# Shaping a minibinder for an ArsR-type helix-turn-helix protein

The target is an HTH arsR-type domain-containing protein from Actinomycetes. Its binding site spans several helices and nearby loops, mixing arginines with aromatic and small nonpolar side chains.

Target sequence: MTATPYPSDASALRVLAHPLRTRLLAELRTVGPSTATDLARALDTNSGATSYHLRRLAEAGLVRDAGGTGRRRVWEASTEDRSFDTGDTDDDDAALDWLARDYIGHFTEKAHAWLTDSPEWPLAWQEACGLDDHLVLVTDEQLASLRADIAELFARYRRVGAGNPQAKRVTFYTCPLPVDPPPRQVEVD

Starting binder, 64 residues: HNGGYVSPVVLQSAKDDVDYMFRNEDDLDDEGILRFAIEVFPDVMSEEQTREVFLEVKAAVEAE

Folding the sequences together gives this model.
């Protein structure tokens, strides 16, 4: 799917590459529209700093005013798809690398939290959630096909629990990692 | 944060933020901007590191 061009895509990327701003955006995507005060409480930080960071995210197009009432602004994550067109600058590559490493850190935190929190959940949930892995033997084309099948599976389940008060939001992290050495490269003079 | 390592990406982000404050916080003088930056960055940089960033950016803005 081709995304629309973003103005100064590097500036949005660099704005997002900040520890508190990635956590604010992630929190908004998880819990939905929130005030700066609620976000500050959720992230154990102060509301003045949170309000500033939300304004910076809004200028980058990553959050928007959800139409709050009265004196408190309610923020929500932008629903527009974004694509990054990494330019030729080293700053863009560094920010993307930082964001990838920060994302791994957030995933790790969630995994650790589940180990601590899972005893509070019914046994069926404990058995269905958590860590597992799978080993497959594939070519690059077969791996791409597998990834497409997995994406189709998630799309079918995205809203199957809609309207059911017992349904919970569940995040799946998929991380195909080769265990063999890379293919031998052919030199091109 | 006690003045430990700050990655170059986060450091540049902090510089961009302080520059933004100089250009967009019309109601703050230099001391107000410094105090606000200290409030905004406590989980990212120490107060001493924030003062260093503030002074660097102030000098750059004044040289324009």
């Amino acid at each position: 799917m081709t995304a629309t061009p973003y103005p100064s895509d590097a500036s949005a990327l660099r704005v997002l590459a900040h520890p508190l701003r990635t956590r604010l955006l992630a929190e908004l995507r998880t819990v939905g529209p929130s005030t700066a005060t609620d976000l500050a409480r959720a992230l154990d930080t102060n509301s003045g700093a949170t309000s500033y960071h939300l304004r910076r995210l809004a200028e980058a197009g990553l959050v928007r005013d959800a139409g709050g009432t009265g004196r408190r602004r309610v923020w929500e994550a932008s629903t527009e798809d974004r694509s990054f067109d990494t330019g030729d600058t080293d700053d863009d590559d560094a920010a993307l690398d930082w964001l990838a490493r920060d994302y791994i850190g957030h995933f790790t935190e969630k995994a650790h939290a589940w180990l601590t929190d899972s005893p509070e959940w019914p046994l069926a949930w404990q058995e269905a959630c958590g860590l597992d892995d799978h080993l497959v033997l594939v070519t690059d084309e077969q791996l791409a096909s597998l990834r497409a099948d997995i994406a189709e599976l998630f799309a079918r389940y995205r809203r199957v629990g809609a309207g059911n008060p017992q349904a919970k939001r569940v995040t799946f992290y998929t991380c195909p990692l080769p265990v063999d050495p890379p293919p031998r490269q052919v030199e091109v003079d | 944060h006690n003045g430990g390592y700050v990655s170059p990406v986060v450091l540049q982000s902090a510089k961009d933020d302080v520059d933004y404050m100089f250009r967009n916080e019309d109601d703050l003088d230099d001391e107000g901007i410094l105090r606000f930056a200290i409030e905004v960055f406590p989980d990212v940089m120490s107060e001493e590191q924030t003062r260093e960033v503030f002074l660097e950016v102030k000098a750059a803005v004044e040289a324009e």

The binder faces this site mainly with its first two helices. Each candidate adds one mutation to the best design so far and is compared with that design. All structures and outcomes here are computed rather than measured, so real binding may differ.

## Helices 1 and 2

Problem: Is Asp17Tyr a good idea or a bad idea for binding?

Solution: A bad idea; predicted binding drops sharply. Asp17, on binder helix 1, forms salt bridges with the target's Arg21 and Arg56, and both hydrogen-bonds to and rests against its Tyr52. The candidate cannot be placed reliably on the target. A bulky, neutral ring is probably a poor substitute for a small carboxylate between two positive charges.

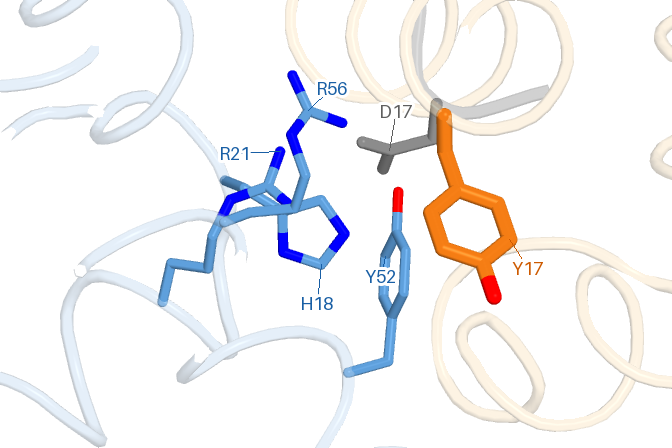
Asp17Tyr, overlaid on the earlier design's pose, with the old side chain gray, the new one orange, and target His18, Arg21, Tyr52 and Arg56 blue. The close-ups each come from a single predicted structure, whose polar contacts are dashed; a bond that most other predictions lack is treated as absent in the text.

Problem: Is it correct to say that Glu39Tyr outperforms the best design so far?

Solution: Yes, it is predicted to bind better. Glu39, on binder helix 2, only grazes the target's Asn46 and Ala49. Tyrosine hydrogen-bonds to Asn46 and lies against both it and target Gly48. Glycine leaves the backbone exposed, which plausibly suits a flat ring. Glu39Tyr is carried forward.

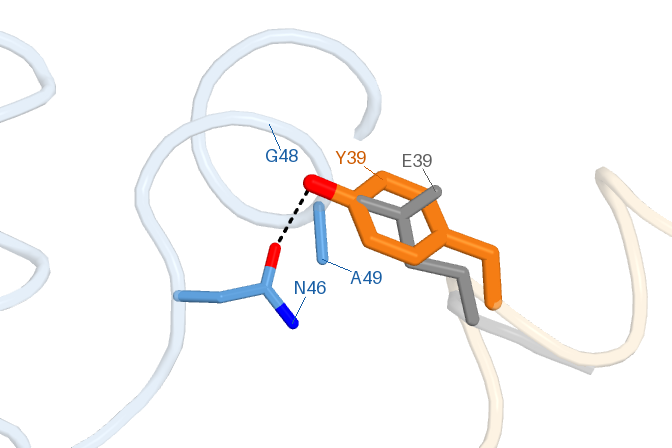
Glu39Tyr beside target Asn46, Gly48 and Ala49.

Problem: Would Phe22Tyr be a step backward?

Solution: More like standing still, as predicted binding is about the same. Neither ring at this helix 1 position keeps a lasting contact with the target, so the added hydroxyl seems to have no partner there. The binder keeps Phe22.

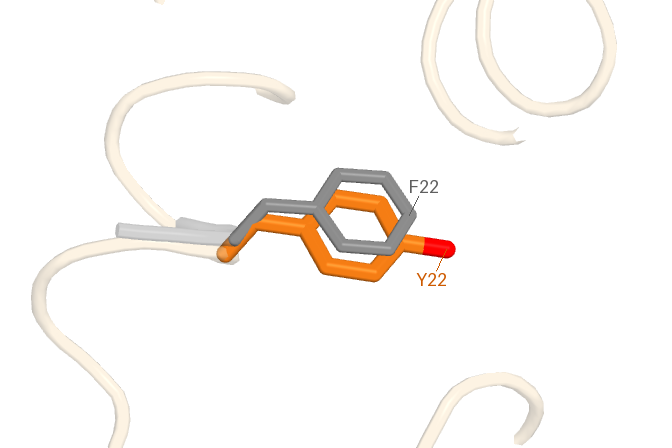
Phe22Tyr, with no target residue near enough to draw.

Problem: How does Val40Lys compare with the best design so far?

Solution: It is expected to underperform by a wide margin. Val40, on binder helix 2, nestles against the target's Ala49 and Tyr52, while its backbone hydrogen-bonds to target His53. With lysine, no dependable binding arrangement emerges. A long, charged side chain likely fits poorly in this snug spot.

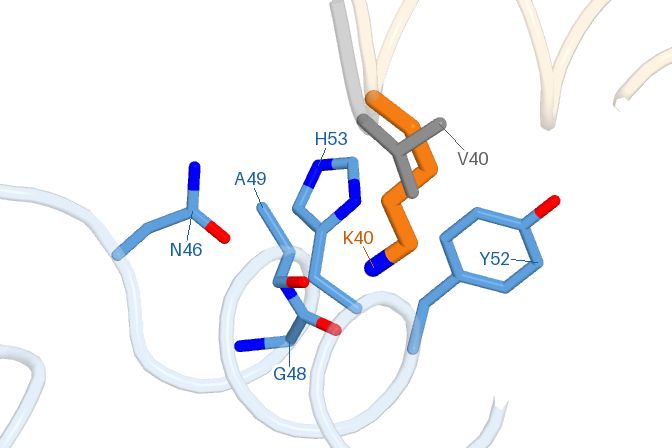
Val40Lys among target Asn46, Gly48, Ala49, Tyr52 and His53.

Problem: Does Ser13Gly affect how the binder holds the target?

Solution: It seems to: modelled binding weakens. Ser13, on binder helix 1, hydrogen-bonds to the target's Arg21 and to the backbone of its Arg14. Glycine maintains no contact. The lost hydroxyl is the likely cause, and glycine's flexibility may also loosen the helix.

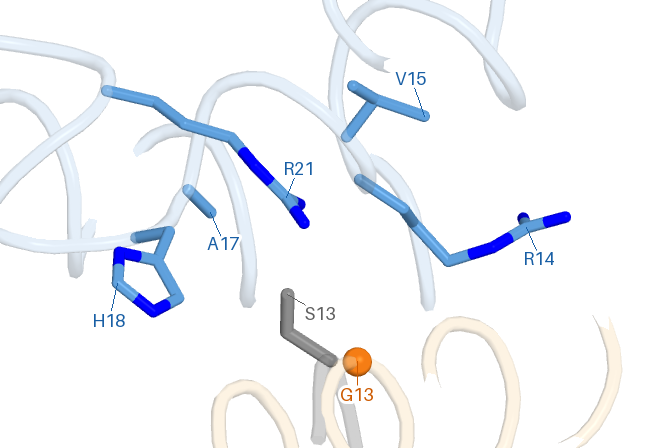
Ser13Gly near target Arg14, Ala17, His18 and Arg21.

Problem: Does Val40His bring about stronger binding?

Solution: No, predicted binding weakens greatly. Histidine still meets the target's Ala49, but loses valine's contact with Tyr52 and the backbone hydrogen bond to His53. Together with the lysine result, this suggests the position favors a compact, nonpolar side chain.

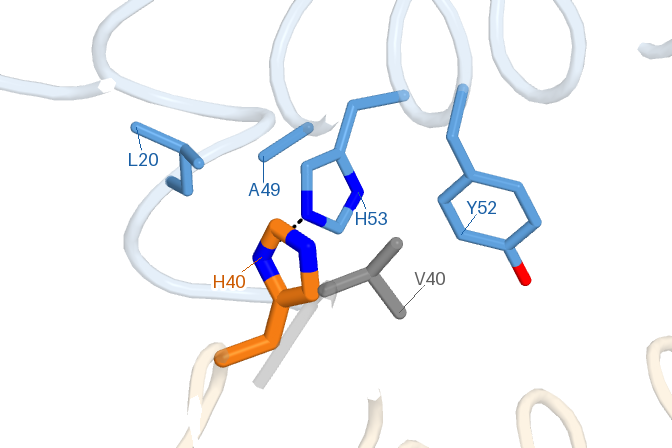
Val40His with target Leu20, Ala49, Tyr52 and His53.

## Helix 1 near target Arg56

Problem: Is Tyr20Phe a good or a bad idea for binding?

Solution: A bad one; computed binding falls steeply. The binder's Tyr20 lies against target Tyr52, Arg56 and Glu59, and hydrogen-bonds to Glu59. With phenylalanine, the binder's placement becomes uncertain. Since only the hydroxyl is removed, that hydrogen bond is probably important.

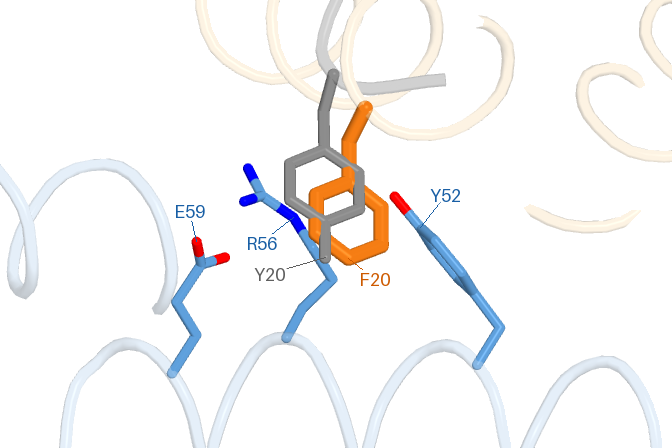
Tyr20Phe beside target Tyr52, Arg56 and Glu59.

Problem: Is it correct that Asp17Asn outperforms the best design so far?

Solution: No, it is predicted to underperform badly. Asparagine has nearly aspartate's shape and can still hydrogen-bond, but cannot form the salt bridges to target Arg21 and Arg56. No convincing complex emerges, which suggests that the charge itself matters here.

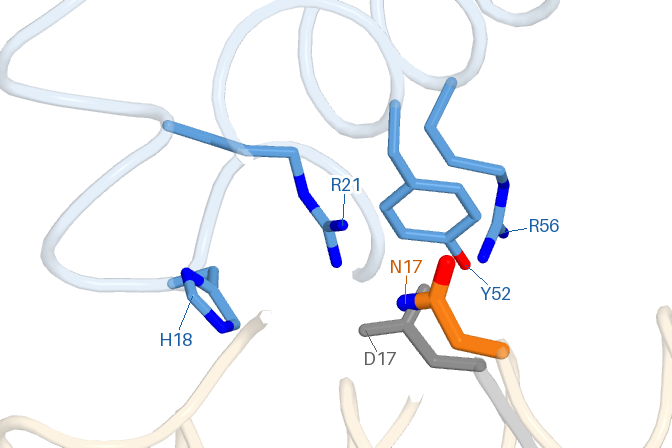
Asp17Asn, overlaid on the earlier design's pose, with target His18, Arg21, Tyr52 and Arg56.

## The binder's loops

Problem: Would Glu25Gln set this binder back?

Solution: No, predicted binding stays about level. The binder's Glu25 forms a salt bridge with target Arg55, whereas glutamine holds no regular contact. Elsewhere, binder Val44 gains a contact with target Leu20. Either the salt bridge contributes little or the new contact offsets its loss. The mutation is not kept.

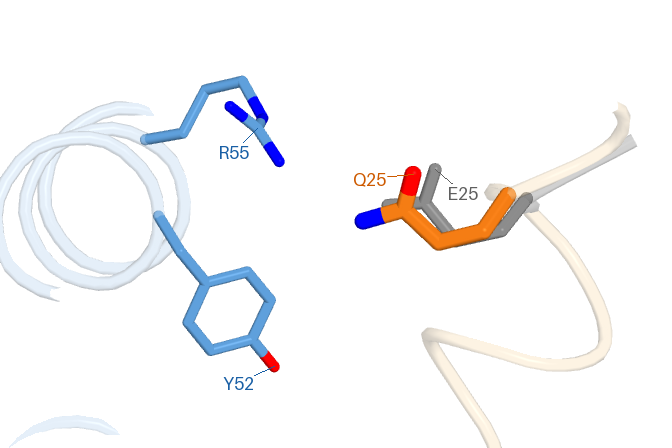
Glu25Gln near target Tyr52 and Arg55.

Problem: How does Glu25Tyr measure up against the best design so far?

Solution: It is expected to bind better. The salt bridge to target Arg55 disappears again, and the new ring only brushes target Tyr52. These contacts do not explain the gain, though they support the idea that the bridge is dispensable. Glu25Tyr is carried forward alongside Glu39Tyr.

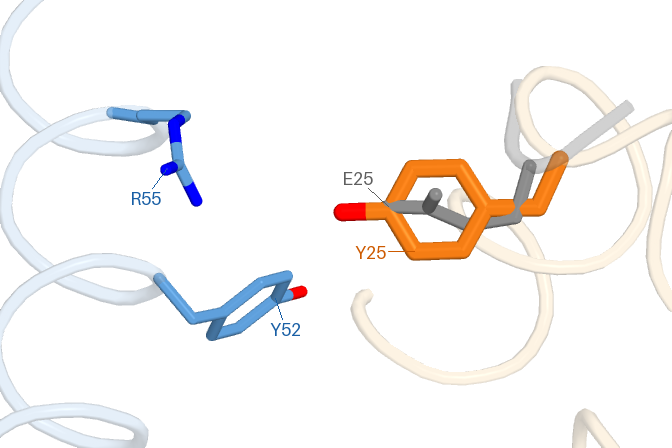
Glu25Tyr near target Tyr52 and Arg55.

Problem: Does Phe41Met make a difference to binding?

Solution: It seems to: modelled binding improves. The binder's Phe41 leans on target His53, while methionine has no persistent target contact. A flexible side chain might let the binder settle better, but the contacts leave the reason open. Phe41Met joins the two retained mutations.

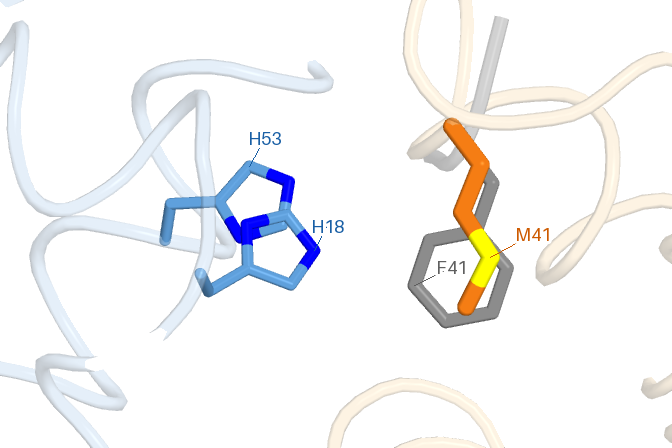
Phe41Met near target His18 and His53.

## Along the face of helix 1

Problem: Does Val9Asp produce stronger binding?

Solution: No, predicted binding is far weaker. The binder's Val9 sits on a nonpolar patch formed by target Ala94, Ala95 and Trp98. With aspartate, the binder finds no well-defined position. Burying a charge against this patch is probably costly.

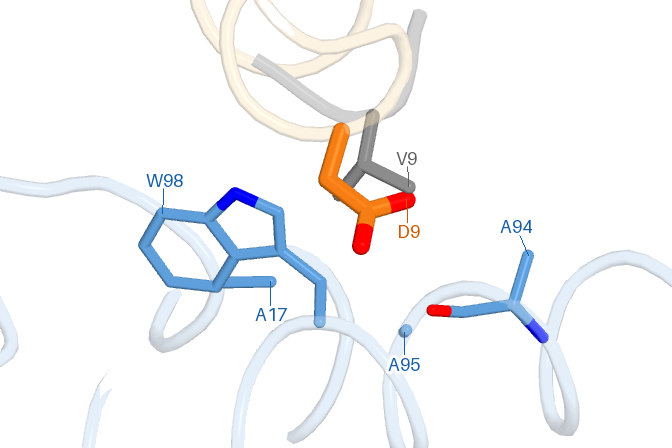
Val9Asp, overlaid on the earlier design's pose, with target Ala17, Ala94, Ala95 and Trp98.

Problem: What about Ser13Tyr, good idea or bad?

Solution: Bad; expected binding drops a long way. Serine's hydrogen bond to target Arg21 is lost, and tyrosine merely skims target Ala17. Glycine and tyrosine both give up that bond, and the large ring may also be hard to accommodate.

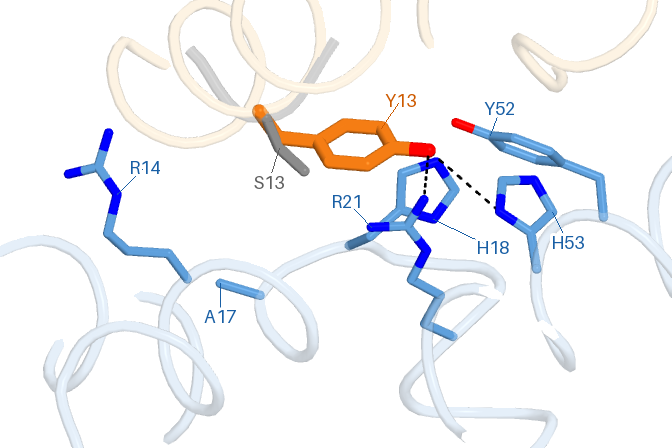
Ser13Tyr among target Arg14, Ala17, His18, Arg21, Tyr52 and His53.

Problem: Is it fair to say that Val9Phe outperforms the best design so far?

Solution: No, it is predicted to do far worse. Phenylalanine keeps valine's contacts with target Ala94, Ala95 and Trp98 and adds Arg14 and Ala17. Binder Ser13 also picks up a hydrogen bond to the backbone of target Arg14. The contacts alone do not explain the decline, although the larger ring may strain the fit. Touching more of the target need not improve a design.

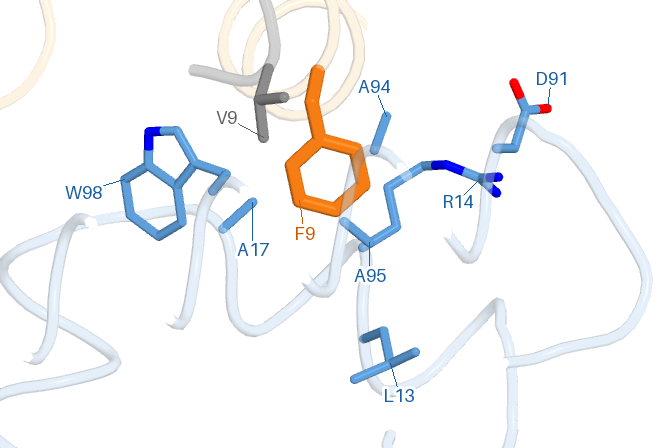
Val9Phe among target Arg14, Ala17, Ala94, Ala95 and Trp98.

Problem: Would Met21Arg be a step backward?

Solution: Yes, computed binding worsens greatly. The binder's Met21 rests on target Tyr52, and with arginine the complex can no longer be modelled with confidence. The mutation likely spoils a nonpolar contact while bringing positive charge toward an arginine-rich surface.

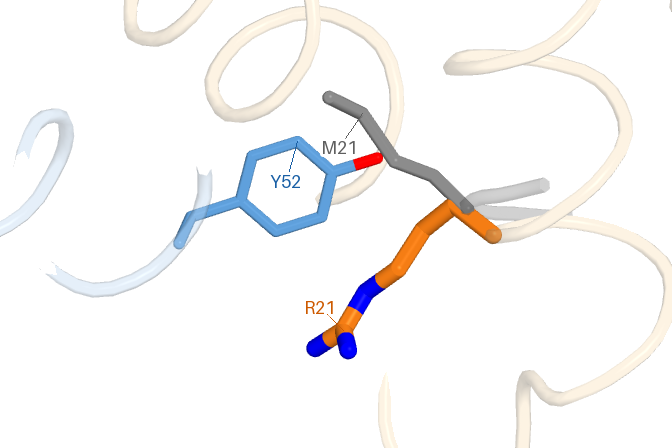
Met21Arg beside target Tyr52.

Problem: How does Asp17Phe fare against the best design so far?

Solution: It is expected to fall far short. Phenylalanine can supply neither the salt bridges to target Arg21 and Arg56 nor a side-chain hydrogen bond to Tyr52, and the candidate has no reliable placement. Tyrosine, asparagine and phenylalanine all lack aspartate's negative charge, the simplest explanation for their shared result.

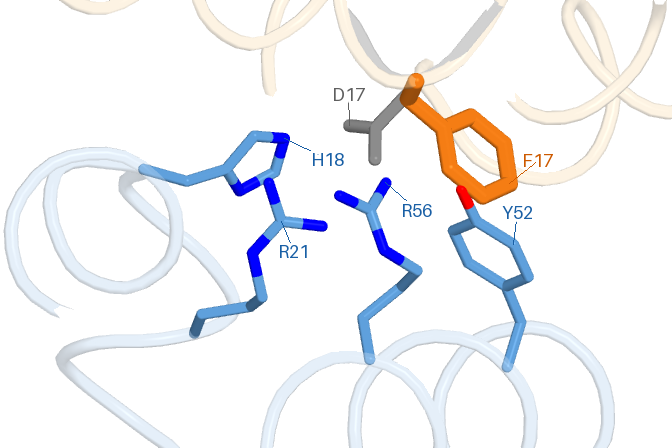
Asp17Phe, overlaid on the earlier design's pose, with target His18, Arg21, Tyr52 and Arg56.

## The whole interface

The best design overall is Glu25Tyr/Glu39Tyr/Phe41Met. It is predicted to bind far better than the starting design, and its interface is modelled with confidence.

Final sequence: HNGGYVSPVVLQSAKDDVDYMFRNYDDLDDEGILRFAIYVMPDVMSEEQTREVFLEVKAAVEAE

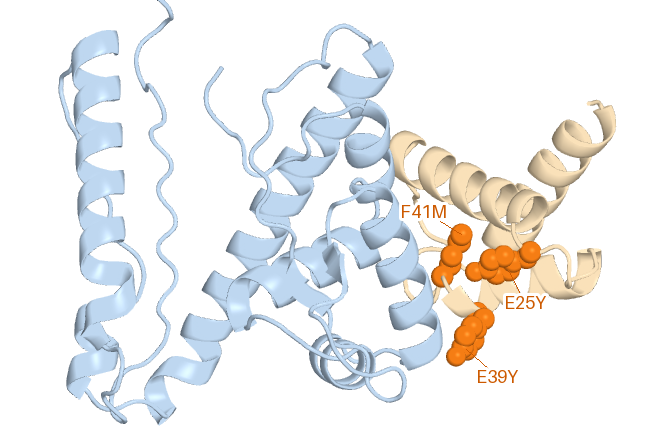
The final complex, with the target pale blue, the binder pale orange, and the side chains changed by Glu25Tyr/Glu39Tyr/Phe41Met as orange spheres.

The predictions favor a binder with a precise polar core on helix 1: negatively charged Asp17 between target Arg21 and Arg56, a small hydroxyl at position 13 for that same Arg21, and Tyr20 with its hydroxyl on target Glu59. Around this core they favor nonpolar packing. Binder Val9 and Val10 cover target Trp98, while binder Met21, Phe36 and Val40 surround target Tyr52, joined in the final design by Tyr25. Val10 and Phe36 are not varied, so their importance is inferred from contacts alone.

The predicted gains lie at the edges: tyrosine at binder position 39 reaching target Asn46 and Gly48 and, for less clear reasons, tyrosine at 25 and methionine at 41. The changes to avoid in the binder are removing the charge at 17 or the hydroxyl at 20, placing glycine or a large ring at 13, adding positive charge at 21, and replacing the compact valines at 9 and 40 with bulky or charged side chains.